Scientist: Which surface of the serine/threonine-protein kinase BtrW, from unclassified Acidobacteriota, does this 85-residue minibinder cover?

The target sequence is: MTPGDFTCEIDHPTLAAVAEAARLLERWALATGIRFEQRRELLLVFDELATNVAKHATGATRLAIRARRSAPASTEIELEDDGVAYDPFARPEPDTTLPLALREPGGLGIQIVRRLAARVEYRYVDGRNRTGVVLGR

The starting binder is: MSEEKEKTIKAEPVVDENNELIEPGESSSPAADRVIAYLEYPDLDELKPGAVFPGVWGRYRVISREKYKKDGKNYLKLEAELIEQ

This is the structural model for those sequences.
């Protein structure tokens, strides 16, 4: 069909499978006419979220990815996995009192998503984690 | 719509001790789908409890909101219910 929404499903996501999905997502974003800056943001967000699932959900059996151009300047991406309930954005704010050198380095990946996104969303439904990110306004 | 082949890999679940808020079947109403949303906020008055706004999965109604700081910026955590898909 002509370019529409992006969909991709990965059985037992590995870093290699995530990398292939990223290439497919990039081709879709280019074909859909998403501007270069937002394509870079989209791929950074995808990479952070998808590799996080691959690393943290080593027993997850499936990862589904959906993306769509929801408006001329707005793109939405959704990831769905069948791992245990885990909101990647539910980090409390206790370490603002710590020196930067002592902060957990892994939190920088999630910070990048929150910086780039206009909004991030999470729900757990039917045994699935669903994570949504809105780029642009 | 395009179709892509998936690769098969087995992975283990990971549990974060801070992920306690996402148990949708426990205290939730049976008919409501809970959505947690996080955003940087310039104006709190637009997203009060009861406000309706569009999200990734449909229309949401704000149930509650909580302010927090991260990296010197102000953020809003919303708990919302999905009222239309």
């Amino acid at each position: 069909m002509t370019p529409g929404d992006f969909t991709c499903e990965i059985d037992h996501p590995t870093l290699a499978a995530v990398a292939e999905a990223a290439r497919l997502l990039e081709r879709w974003a280019l074909a859909t006419g998403i501007r270069f800056e937002q394509r870079r943001e989209l791929l950074l967000v995808f990479d952070e979220l998808a590799t996080n699932v691959a690393k943290h959900a080593t027993g997850a059996t499936r990862l589904a990815i959906r993306a769509r151009r929801s408006a001329p300047a707005s793109t939405e991406i959704e990831l769905e996995d069948d791992g245990v309930a885990y909101d990647p954005f539910a980090r409390p704010e206790p370490d603002t009192t710590l020196p930067l050198a002592l902060r957990e380095p892994g939190g920088l990946g999630i910070q990048i998503v929150r910086r780039l996104a206009a909004r991030v969303e999470y729900r757990y439904v039917d045994g699935r984690n669903r994570t949504g990110v809105v780029l642009g306004r | 719509m395009s179709e892509e082949k998936e690769k098969t890999i087995k992975a283990e679940p990971v549990v974060d001790e801070n992920n306690e808020l996402i148990e949708p079947g426990e205290s939730s109403s049976p008919a409501a789908d809970r959505v947690i949303a996080y955003l940087e906020y310039p104006d709190l008055d637009e997203l009060k409890p009861g406000a309706v706004f569009p999200g990734v999965w449909g229309r949401y109604r704000v149930i509650s909101r909580e302010k927090y700081k991260k990296d010197g910026k102000n953020y809003l955590k919303l708990e919302a219910e999905l009222i239309e898909q």

Colleague: It covers a sheet edge and adjoining face, plus a nearby loop and helix. Binder I36 and Y38 form backbone hydrogen bonds with target Y122 and V120, while binder V56 and W57 lie across the sheet. All structures and binding effects here are computed and await experimental testing. Each variant is compared with the reference, the best design so far.

Scientist: What happens with N19->M, P54->Y and Y68->A in the binder?

Colleague: The calculation strongly disfavors them. In the reference, binder P54's backbone hydrogen-bonds to target R119 and binder Y68 to target R114; position 19 has no lasting contact. Alanine cannot keep tyrosine's bond, which may contribute, but the variant's placement is uncertain.

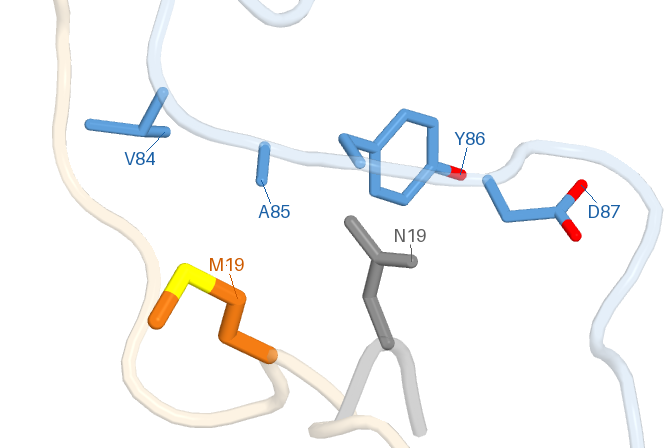
N19->M is overlaid on the reference pose near target Y86 and D87, with the old side chain gray, the new orange and target residues blue. Dashes in these pictures mark polar contacts in a single prediction; only those that persist from model to model count as bonds in the text.

Scientist: And E4->M, N19->Y and R34->W?

Colleague: This variant is predicted to bind much more weakly. Of these binder residues, only R34 reaches the target, grazing its Y122 and R123. No reliable complex emerges, and such marginal contacts don't explain why.

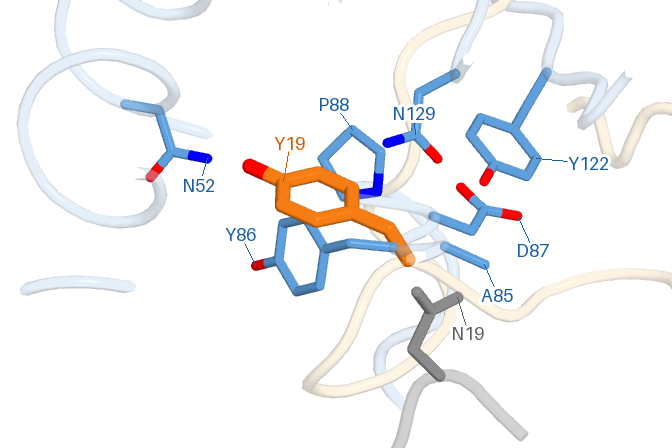
N19->Y is overlaid on the reference pose near target Y86, D87 and Y122.

Scientist: What about E12->L, L39->Q and K69->R?

Colleague: They are predicted to be highly deleterious. Binder L39 rests against target R119, while the other two lack stable contacts. Polar glutamine may suit arginine's hydrocarbon stem less well, though the new arrangement is unresolved.

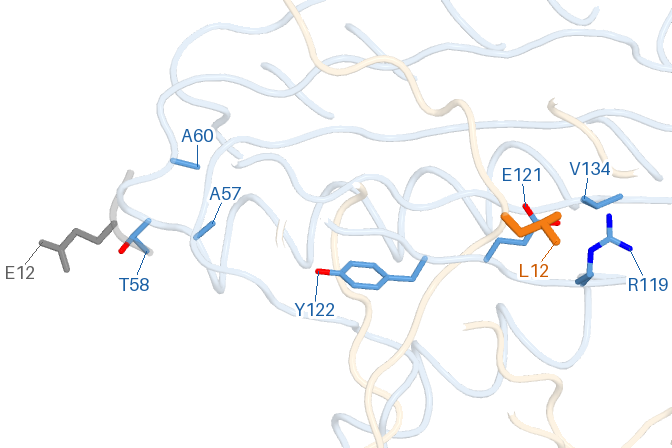
E12->L is overlaid on the reference pose near target R119, E121 and Y122.

Scientist: How do E6->M, D16->W and N18->I fare?

Colleague: They are heavily disfavored by the calculation, which finds no dependable pose. None of these binder loop positions consistently touches the target beforehand, so contacts offer no explanation.

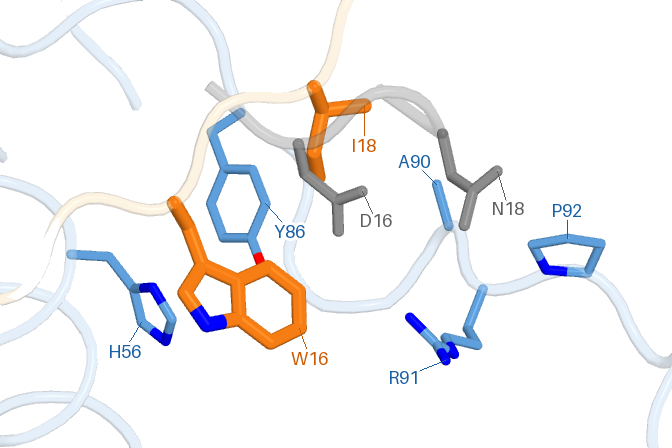
D16->W and N18->I are overlaid on the reference pose near target Y86 and R91.

Scientist: What do E6->M, I9->L and A37->D do?

Colleague: They are predicted to weaken binding greatly. Only A37 of the three is at the interface, against target R119. Aspartate might attract arginine, but it is a poor strand former and costly to bury. Without a trustworthy pose, that remains conjecture.

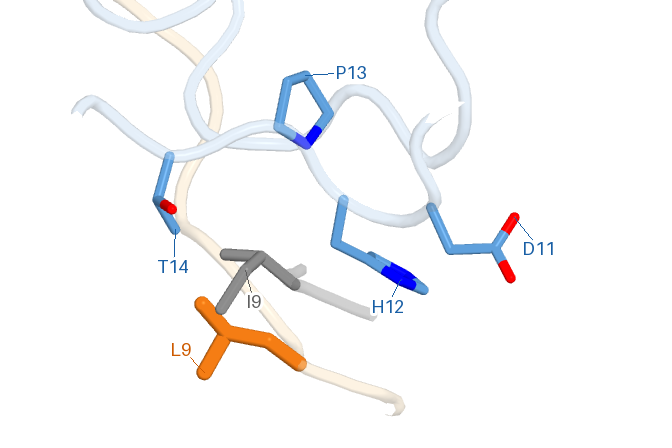
I9->L is overlaid on the reference pose near target H12 and P13.

Scientist: And K10->Y, V14->F and P54->D?

Colleague: Much weaker binding is predicted, with no clear docking position. Binder P54 bonds to target R119 through its backbone; the others make no persistent contact. Proline may shape that backbone in a way neither aspartate nor tyrosine does, but neither change occurs alone.

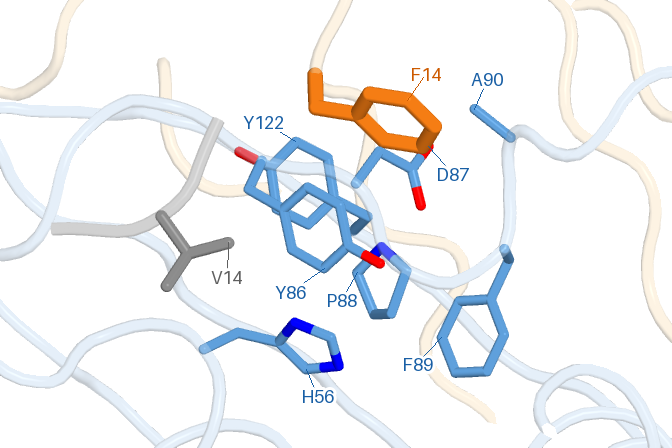
V14->F is overlaid on the reference pose near target Y86, F89 and Y122.

Scientist: What about K5->R, E6->W and E12->K?

Colleague: The calculation strongly disfavors this variant and cannot place it reliably. These binder positions have no regular target partners, leaving the loss unexplained. The starting design remains the reference.

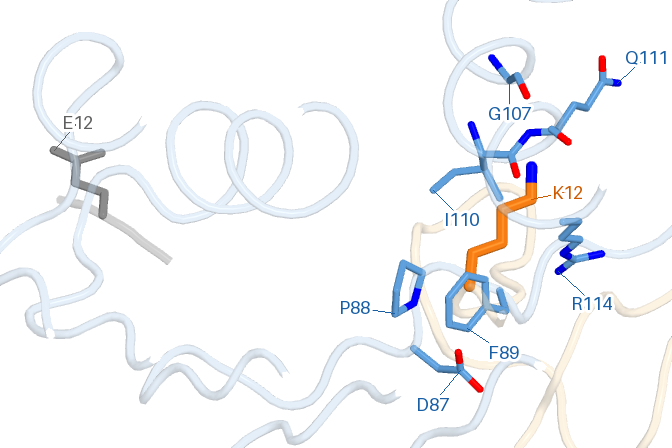
E12->K is overlaid on the reference pose near target F89, Q111 and R114.

Scientist: How do E3->N, V56->I and K70->E fare?

Colleague: Together they are predicted to strengthen binding, and become the reference. Binder I56 keeps valine's packing against target E76, E121 and G132 and its backbone bond to E121; one carbon larger, it also reaches target V133 and V134. Binder position 70 trades packing on target Q111 for a salt bridge with target R114, while position 3 stays uninvolved. Fuller packing and complementary charge plausibly both help, but the pose shifts and their contributions cannot be separated.

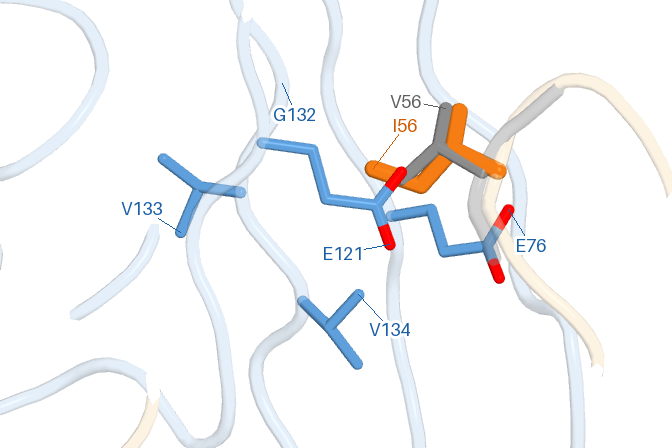
V56->I is shown with target E76, E121, G132, V133 and V134.

Scientist: And T8->Y, R34->A and K73->Y?

Colleague: They are predicted to be severely deleterious. Binder K73 sits near the likewise positive target R115, binder R34 brushes target Y122 and R123, and position 8 has no stable partner. Removing a repulsion ought to help, so these contacts don't account for the result, and the new pose is uncertain.

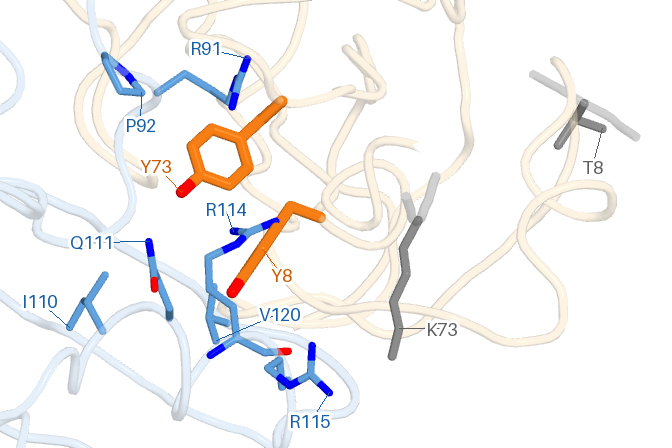
K73->Y and T8->Y are overlaid on the reference pose near target R91, R114 and R115.

Scientist: What happens with A32->I, I56->K and W57->Y?

Colleague: Predicted binding weakens sharply, without a credible pose. In the reference, binder A32's backbone bonds to target R123. Binder W57 hydrogen-bonds to target E78 and spreads over target E121, Y122, R123, R130 and T131. Tyrosine may cover that patch poorly, and lysine may fit isoleucine's site badly despite the nearby glutamates.

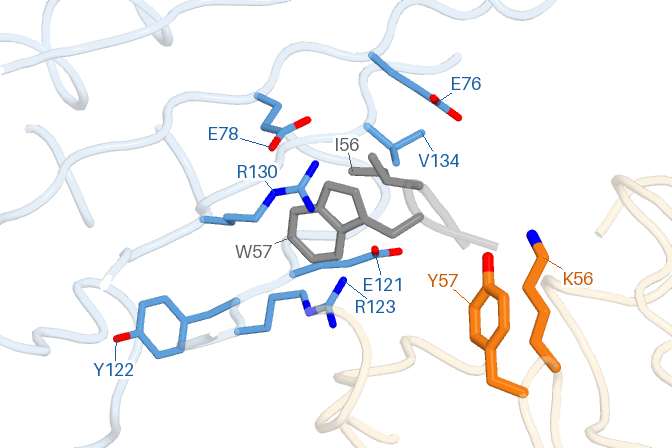
I56->K and W57->Y are overlaid on the reference pose near target E76, E78, E121 and R123.

Scientist: What about I9->P, A11->P and P42->E?

Colleague: This variant is predicted to bind more tightly, and all three changes carry forward into the reference. None of these binder loop positions holds a target contact before or after. The new prolines might restrict a flexible loop, but the contacts themselves supply no reason.

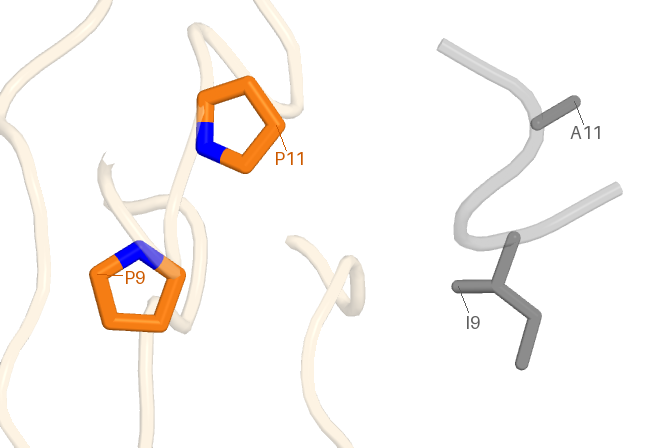
I9->P and A11->P are shown with the old binder overlaid on the new pose and no target residue close enough to draw.

Scientist: And T8->Y, Y38->L and E40->P?

Colleague: They are strongly disfavored by the calculation. Binder Y38 hydrogen-bonds to target D87 and packs against target D87, F89 and V120. Leucine keeps the V120 packing and backbone pairing and meets target R114, but loses D87 and F89, a plausible cost. Binder P40 newly skims target A117 and A118, and position 8 stays uninvolved. As the pose shifts, binder F53 leaves target R119 and binder W57 gains target G132.

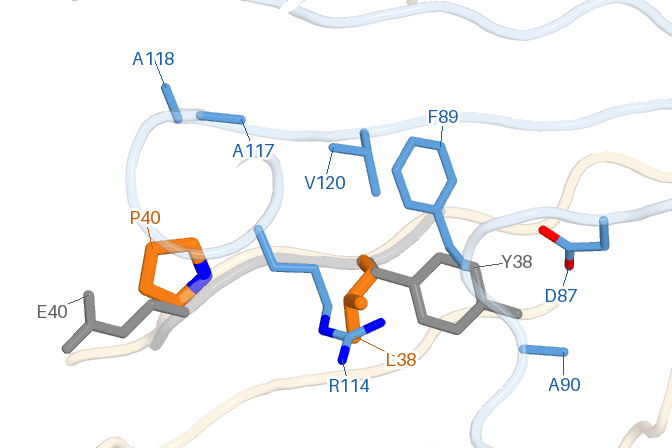
Y38->L and E40->P are shown with target D87, F89, R114, A118 and V120.

Scientist: What do E6->N, E40->P and K73->Y do?

Colleague: They are predicted to be neutral, so the reference stands. None has a steady contact beforehand. Binder Y73 now lies against target R115, and binder P40 again grazes target A117 and A118, without net benefit. Proline's tolerance here suggests the preceding loss owes more to Y38->L, although T8->Y cannot be excluded.

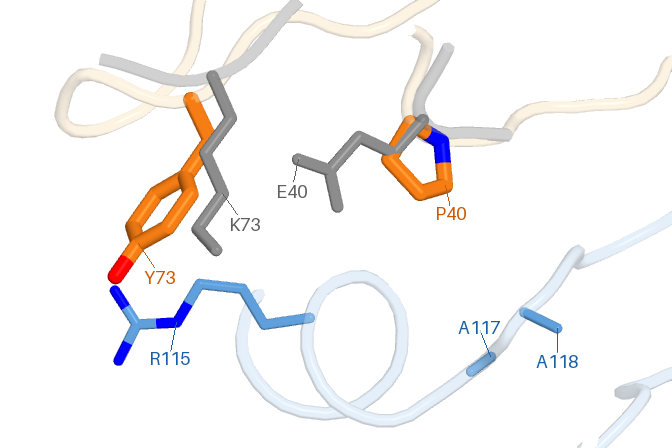
E40->P and K73->Y are shown with target R115, A117 and A118.

Scientist: How about A37->W, G55->Y and Y60->N?

Colleague: Far weaker binding is predicted. Binder A37 and G55 sit by target R119, with G55 also brushing target E121, so large rings may crowd the interface. Binder Y60 packs against and hydrogen-bonds to that glutamate, which shorter asparagine may not reach. The modelled complex is too uncertain to decide.

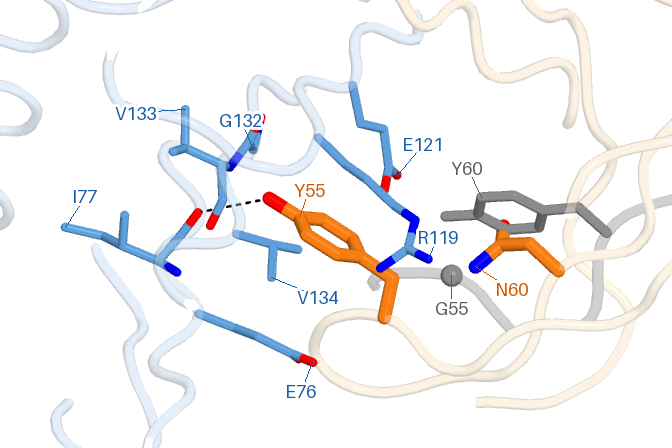
G55->Y and Y60->N are shown with target E76, R119, E121 and V134.

Scientist: And Y38->W, L39->F and F53->M?

Colleague: These are predicted to be highly deleterious. Like leucine, binder W38 retains target V120 and meets target R114 but gives up target D87 and F89, suggesting that an aromatic ring alone is insufficient. Binder F39 still touches target R119, whereas binder M53 loses it. In the shifted pose, binder P54 also loses its bond to that arginine, and binder Y68 its packing on target R91.

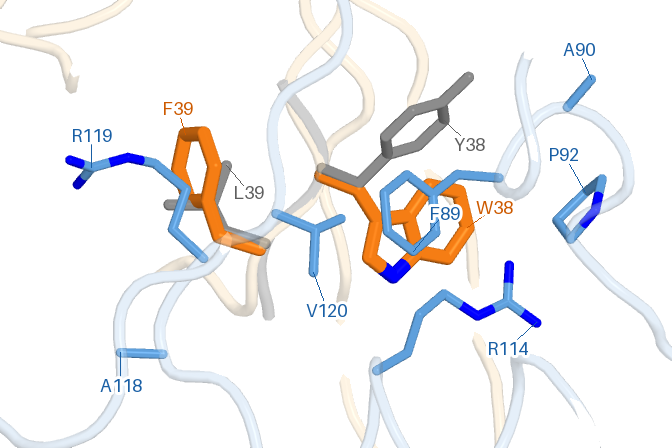
Y38->W and L39->F are shown with target F89, R114, R119 and V120.

Scientist: What happens with Y38->F, Y60->K and E70->A?

Colleague: The calculation heavily disfavors them and yields no reliable pose. Phenylalanine lacks the hydroxyl that bonds to target D87, and lysine replaces the ring lying on target E121. Alanine removes the salt bridges binder E70 now makes with target R91 and R114. Any of these could matter.

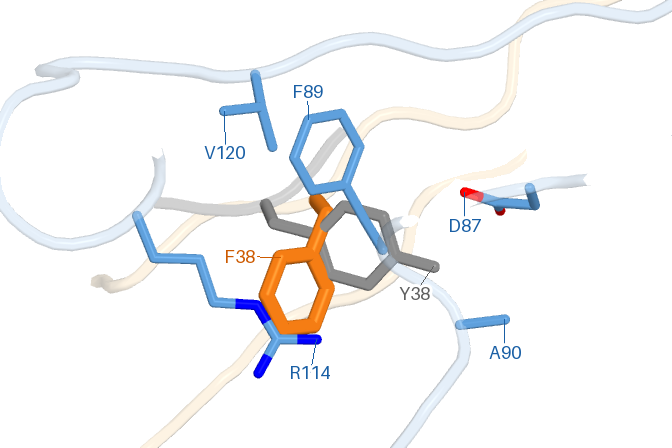
Y38->F is shown with target D87, F89 and V120.

Scientist: What about D33->E, Y38->D and Y60->F?

Colleague: The variant is predicted to bind far more weakly, and its geometry is unclear. Binder D33 only grazes target R123. Likelier causes are replacing binder Y38's ring with a negative charge near target D87, and removing binder Y60's hydroxyl, which bonds to target E121.

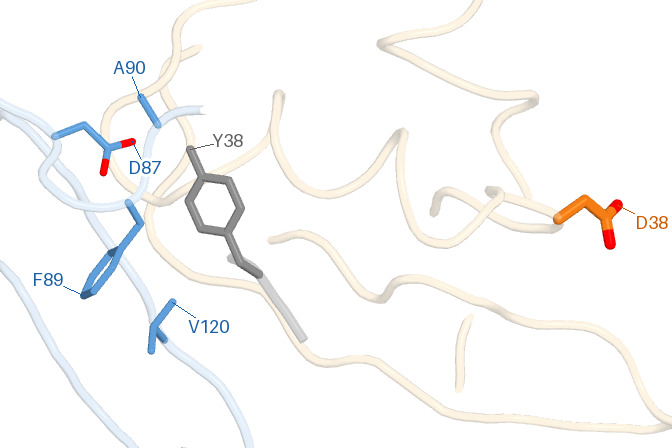
Y38->D is overlaid on the reference pose near target D87, F89 and V120.

Scientist: And V35->F, Y38->D and E70->Q?

Colleague: They are predicted to weaken binding greatly. Binder V35 rests against target R123, where phenylalanine may be too bulky. Aspartate may again repel target D87, and neutral glutamine cannot form salt bridges with target R91 and R114. With no convincing pose, these remain inferences.

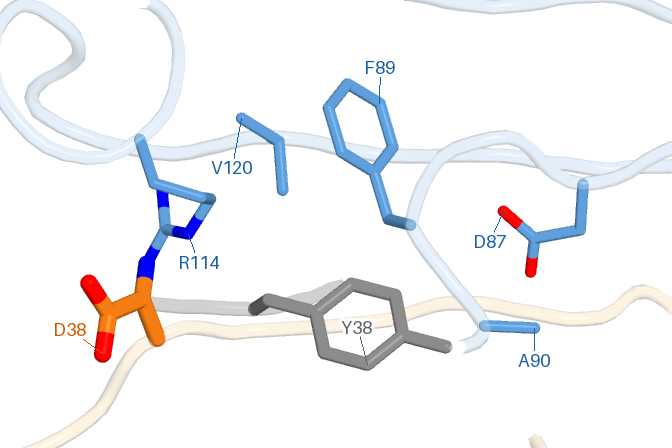
Y38->D is shown with target D87, F89, R114 and V120.

Scientist: Which design is best overall?

Colleague: The one carrying E3->N, I9->P, A11->P, P42->E, V56->I and K70->E. The calculation strongly favors it over the start and models its interface with confidence.

Its sequence is: MSNEKEKTPKPEPVVDENNELIEPGESSSPAADRVIAYLEYEDLDELKPGAVFPGIWGRYRVISREKYKEDGKNYLKLEAELIEQ

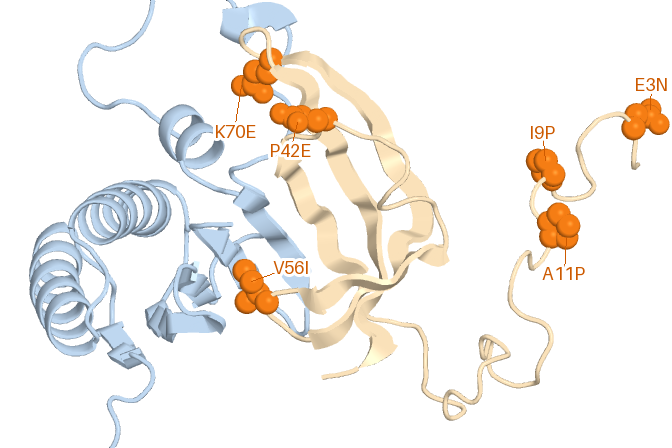
The final complex shows the target in pale blue and the binder in pale orange, with side chains that differ from the start as orange spheres.

Scientist: What does this target want from a binder?

Colleague: The predictions favor a strand pairing with target V120 and Y122 through binder positions 38 and 36. Tyrosine at 38 reaches both target D87 and F89, and every variant replacing it is disfavored. Compact binder V35 and A37, with hydrophobic L39 and F53, cover target R123 and R119, while binder P54 offers R119 a backbone bond.

Across the sheet, they favor a branched hydrophobic side chain like isoleucine at binder 56, tryptophan at 57 bonding to target E78, and tyrosine at 60 bonding to target E121. Glutamate at binder 70 complements target R91 and R114.

Because changes come in groups, these preferences are inferred. The predictions argue against bulky rings at binder 35, 37 and 55, aspartate at 37 or 38, and removing the charge at 70. They also caution against treating loops outside the interface as free to vary, since changes there can move predicted binding in either direction.